Student: What is the target, and where does the binder sit?

Tutor: It is a thioredoxin family protein from Bacteroidota. The site spans two largely helical stretches, one rich in lysine and arginine, the other in glutamate, each with an exposed leucine.

Student: Here is the target sequence: MIFNEASRHFSYPGFLDYAAQEVALNESRPERIADPKYAHYTKLNFQRMKRWDKTFVPDEQIIEQLKTAGPQEWWVITEAWCGDSAQNLPVIAALAREAGIPLHIVLRDENPGIMDQFLTNGSKSIPILVSFDQQGQQLFRWGPRPAAAQLLMEDWKANPAGRDFEAFELEMHRWYTENKGKDTQAAILDLV

And here is the starting design, a 63-residue minibinder: MFDFDEDDDPDDLFDRFMDLMEVMNDSGPDDETIEAALRIVAKFGNTDEAMADYLRRLLEFFL

How do they meet?

Tutor: The binder's first and third helices face the target stretches from His40 to Lys54 and from Asp164 to Lys180. All structures and shifts in binding here come from computation, not measurement. Each step is compared with the current lead, initially the starting design.

Student: What happens with F14W and A50P together?

Tutor: The pair is expected to reduce affinity. The binder's Phe14 rests against the target's Leu44, Gln47, Arg48 and Arg51. Tryptophan keeps those neighbours and also reaches His173, while proline at binder position 50 mostly loses alanine's contact with the target's His40. The bigger ring may fit less comfortably, but this step cannot separate the two changes.

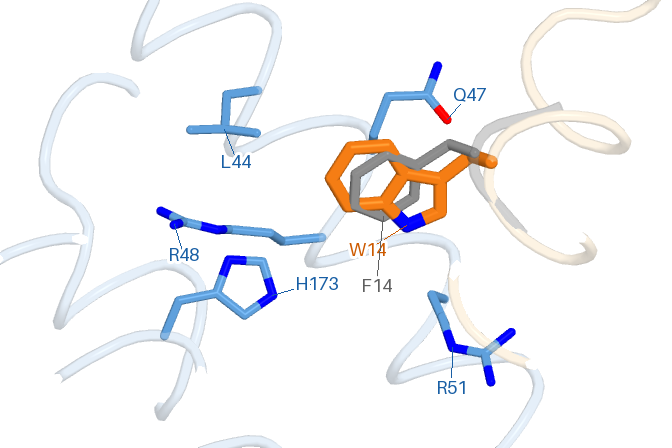
F14W beside target Leu44, Gln47, Arg48, Arg51 and His173, with the old side chain gray, the new one orange and target residues blue. Dashes in these pictures mark polar contacts in a single prediction; the text goes by what most predictions agree on, which may be fewer bonds.

Student: And D11Y with F14S?

Tutor: Expect a large reduction in affinity. The binder's Asp11 hydrogen-bonds to the target's Gln47 and forms a salt bridge with Lys50. Tyrosine removes that charge, and serine removes Phe14's broad nonpolar surface. Either loss could matter, but the variant has no reliable modelled position, so its contacts are unknown.

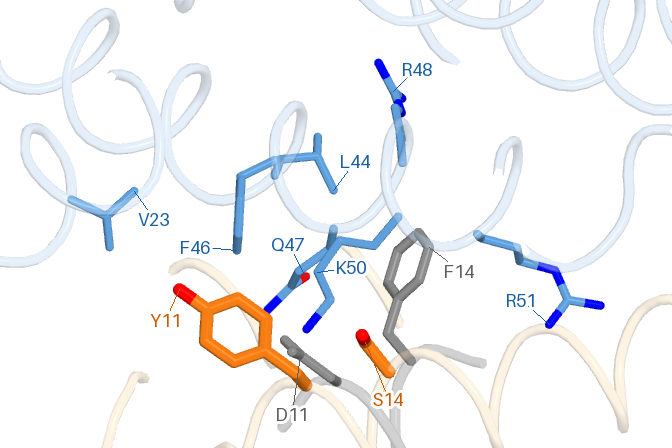
D11Y and F14S near target Leu44, Gln47, Arg48, Lys50 and Arg51.

Student: What about Y54L?

Tutor: It is expected to reduce affinity sharply. The binder's Tyr54 spans both target stretches, touching His40, Leu44, Glu166, Glu169 and Leu170 and hydrogen-bonding to Arg48, Glu169 and His173. The variant cannot be placed with confidence, plausibly because leucine has neither the ring's reach nor its hydroxyl.

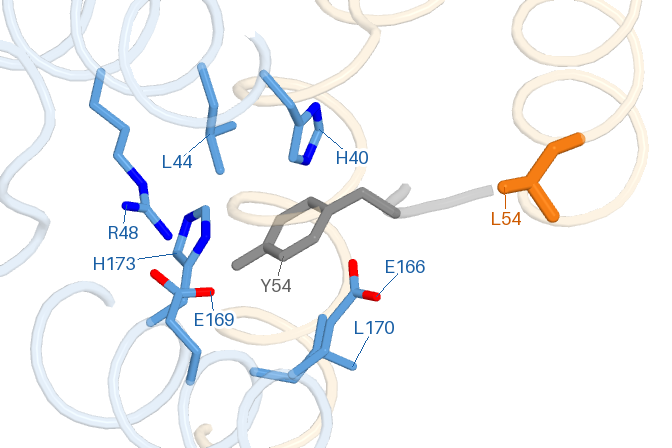
Y54L, laid onto the earlier design's pose, among target His40, Leu44, Arg48, Glu166, Glu169, Leu170 and His173.

Student: How does L58H fare?

Tutor: Here too, expected affinity falls steeply. Like the binder's Leu58, histidine lies against the target's Leu170 and His173, and it adds a hydrogen bond to His173. However, the binder's Tyr54, Arg57 and Phe61 lose packing against target Glu169, Leu170 and Glu171, respectively. A polar ring seems to unsettle this patch by more than the new bond repays.

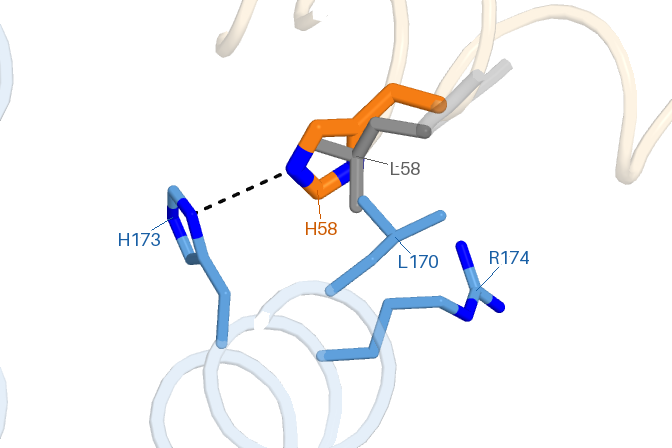
L58H beside target Leu170, His173 and Arg174.

Student: What does D15E do?

Tutor: It is expected to reduce affinity greatly. The binder's Asp15 holds the target's Arg51 through a salt bridge and a backbone hydrogen bond. Glutamate keeps the charge, yet no trustworthy arrangement emerges, which suggests that its extra methylene is unwelcome.

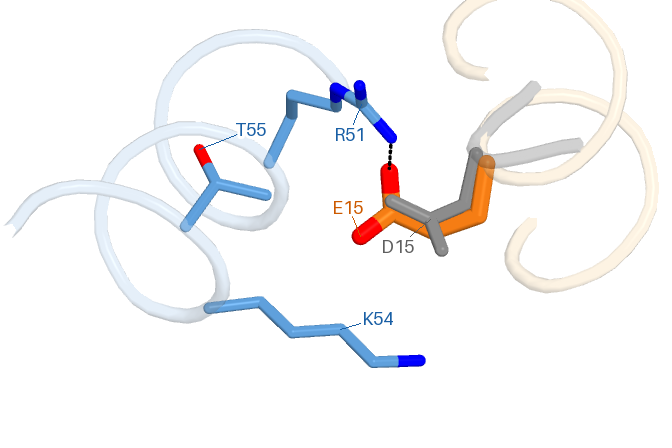
D15E near target Arg51, Lys54 and Thr55.

Student: And E22T?

Tutor: A reduction in affinity is expected. The binder's Glu22 forms salt bridges with the target's Arg51 and Lys180. Threonine, short and neutral, only grazes Arg51, so the lost charge pairing is the likely cost.

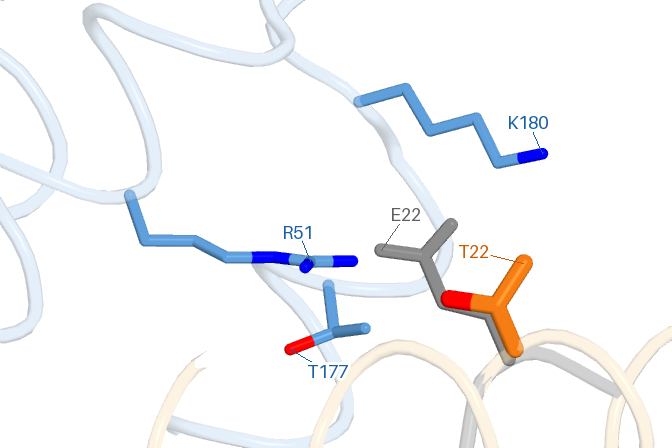
E22T with target Arg51, Thr177 and Lys180.

Student: What is the outcome for D19Q?

Tutor: Affinity is expected to drop a long way. The binder's Asp19 also pairs with the target's Arg51, and glutamine is both longer and uncharged. The modelled complex is too uncertain to show what replaces that salt bridge.

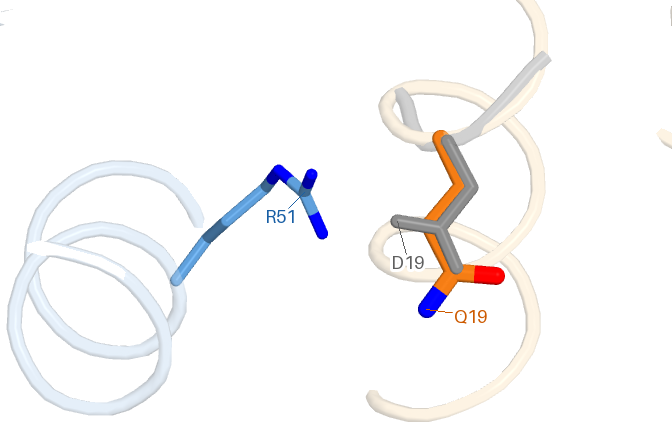
D19Q beside target Arg51.

Student: Suppose D15E is combined with D48E.

Tutor: That is expected to reduce affinity severely. The binder's Asp48, in a loop, pairs with the target's Lys43, as Asp15 does with Arg51. With both lengthened, there is no dependable pose. D15E alone fares similarly, so we learn little about D48E.

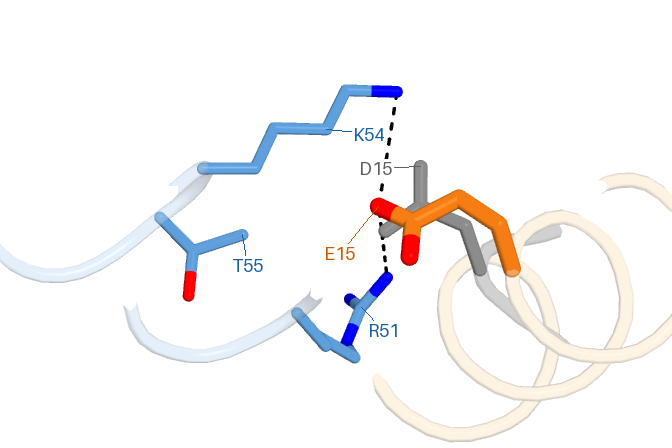
D15E with target Arg51, Lys54 and Thr55.

Student: How about D19E?

Tutor: It brings a large expected reduction in affinity. Glutamate preserves the salt bridge to the target's Arg51, but the binder's Glu22 loses its link to the target's Lys180. Taken with D19Q, this suggests that length matters here, whatever the charge. The starting design remains the current lead.

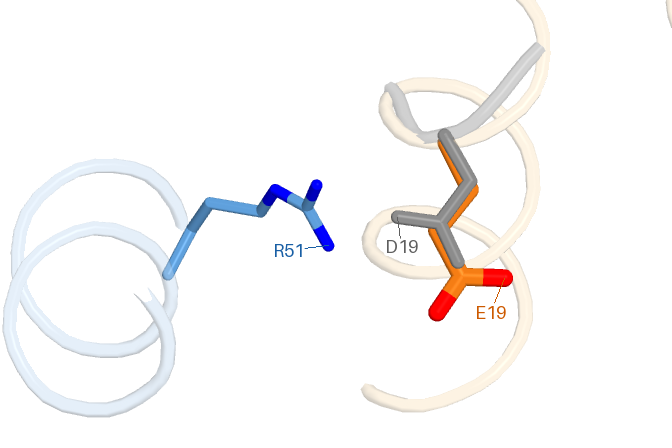
D19E next to target Arg51.

Student: What comes of N25S?

Tutor: This change is expected to enhance affinity. The binder's Asn25 only brushes the target's Arg174, Thr177 and Glu178, whereas serine settles against Glu178 and hydrogen-bonds to it. A small hydroxyl group apparently suits that carboxylate, even though the binder's Ala50 eases away from the target's His40. This variant becomes the current lead.

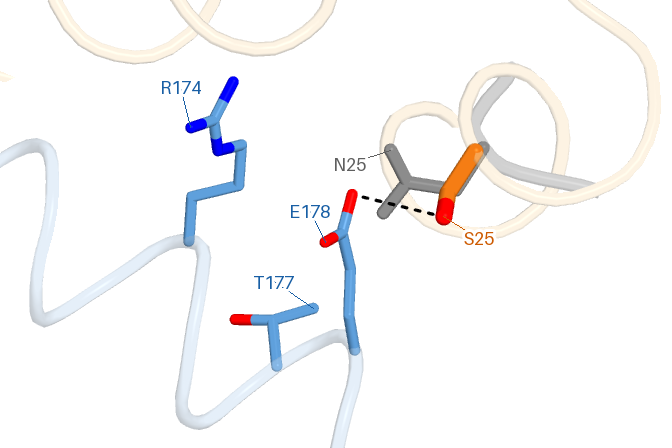
N25S near target Arg174, Thr177 and Glu178.

Student: And D15N with M24I?

Tutor: Together they are expected to enhance affinity, and both are carried forward. In the current lead, the binder's Asp15 forms salt bridges with the target's Arg51 and Lys54. Asparagine gives those up but keeps the backbone hydrogen bond to Arg51, adds another hydrogen bond and lies against it. Neither methionine nor isoleucine at binder position 24 touches the target consistently, but an indirect effect is possible, so neither change gets sole credit. Considering D15E too, a short side chain seems more important than charge at position 15.

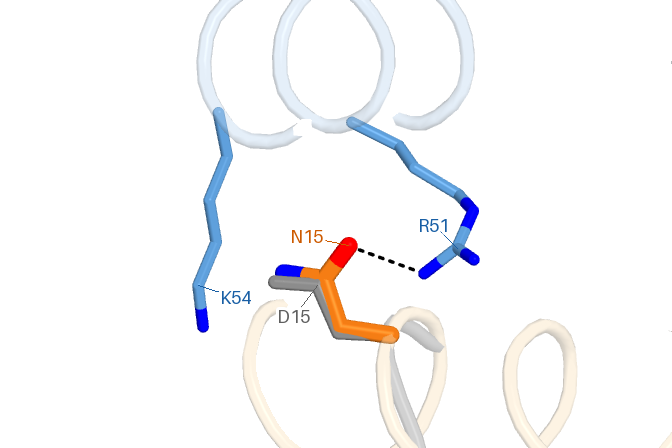
D15N beside target Arg51 and Lys54.

Student: What does F61V do?

Tutor: Enhanced affinity is expected, making this the current lead. The binder's Phe61 touches the target's Ala167, Leu170 and Glu171. Valine trades Ala167 for packing against Arg174 and keeps the backbone hydrogen bond to that arginine. Elsewhere, the binder's Glu22 and Ser25 gain packing with target Thr177 and Glu178, and its Asp53 no longer sits near the like-charged target Glu166. The smaller side chain may let the helices seat better.

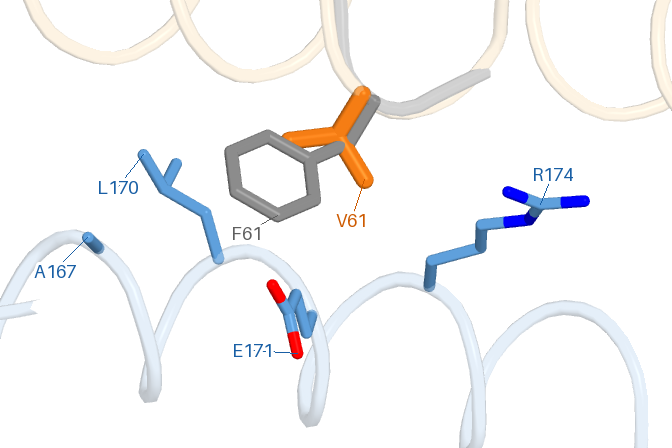
F61V among target Ala167, Leu170, Glu171 and Arg174.

Student: What about F14Y?

Tutor: Expected affinity stays about level, so the current lead keeps Phe14. Tyrosine retains the target's Gln47, Arg48 and Arg51 but loses Leu44, and the binder's Glu22 slips off the target's Thr177. The preserved ring seems to be enough.

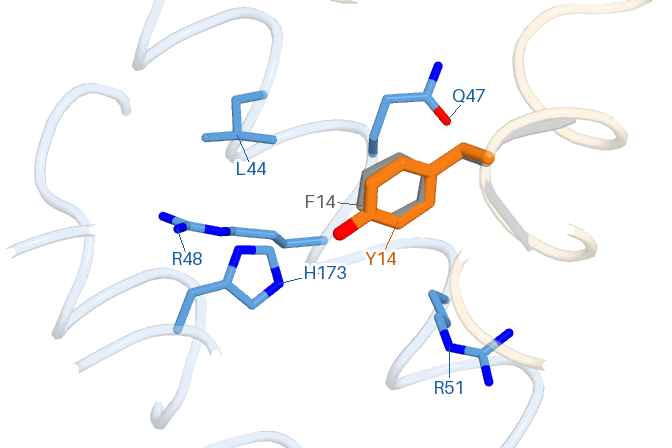
F14Y with target Leu44, Gln47, Arg48, Arg51 and His173.

Student: And A50P alone?

Tutor: It is expected to leave affinity essentially unchanged, and it is not kept. Proline rests against the target's His40, which the binder's Ala50 now hardly reaches, but to no evident benefit. That points toward tryptophan as the liability in the earlier pairing, although the surrounding design has since changed.

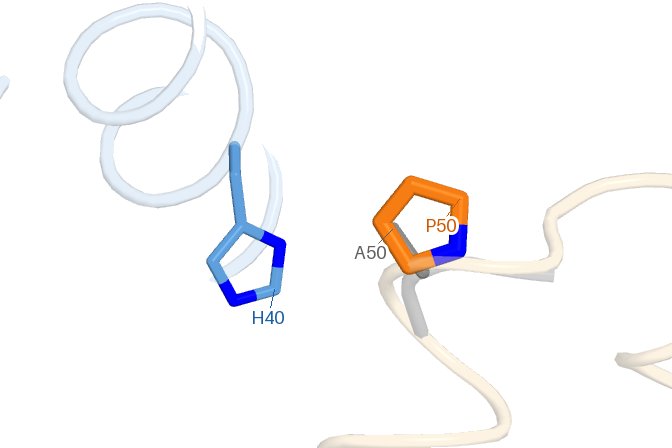
A50P beside target His40.

Student: How do F14L and A50Q fare together?

Tutor: They are expected to reduce affinity heavily. Leucine removes the binder's ring from the target's Leu44, Gln47, Arg48 and Arg51, while glutamine adds a longer polar side chain near His40. No convincing placement emerges. Losing the ring would fit the F14S result, but neither substitution is tested alone.

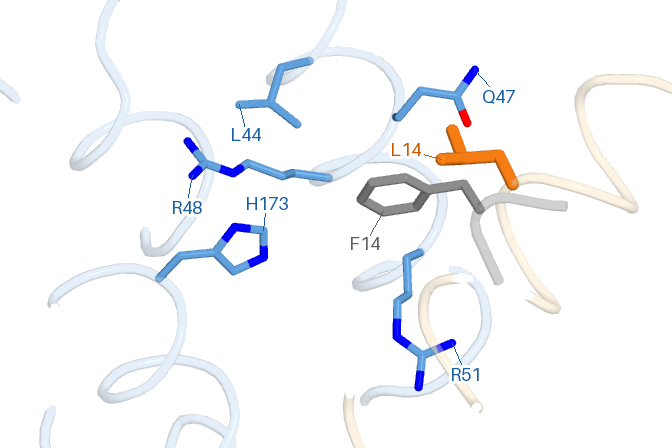
F14L, laid onto the earlier design's pose, near target Leu44, Gln47, Arg48, Arg51 and His173.

Student: Which design is best overall?

Tutor: The one carrying D15N, M24I, N25S and F61V. Its interface is modelled with confidence, and its expected affinity is far above that of the start.

Its sequence is: MFDFDEDDDPDDLFNRFMDLMEVISDSGPDDETIEAALRIVAKFGNTDEAMADYLRRLLEVFL

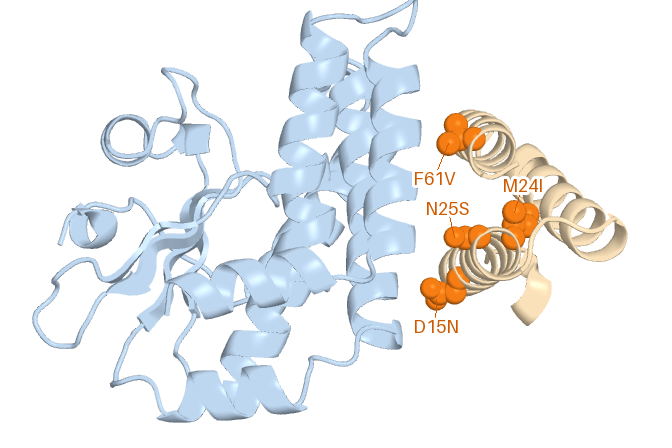
The whole final complex, with the target pale blue, the binder pale orange and side chains that differ from the start as orange spheres.

Student: So what does this target want from a binder?

Tutor: The predictions favor a core of binder Tyr54 linking both target stretches, nonpolar Leu58 against the target's Leu170 and His173, and phenylalanine or tyrosine at binder position 14 against target Gln47, Arg48 and Arg51. Around Arg51, they favor the binder's short Asn15 and Asp19, with Glu22 also reaching the target's Lys180. The binder's Asp11, Asp48 and Arg57 pair with target Lys50, Lys43 and Glu166, though none is tested alone. Toward the edge, small side chains do well: binder Ser25 by the target's Glu178, and binder Val61 by its Leu170 and Arg174.

On the binder, the predictions argue against lengthening residue 15 or 19, replacing Tyr54 with leucine, putting histidine at 58 or trading Glu22 for a short neutral residue. Less certainly, they disfavor enlarging or removing the ring at 14.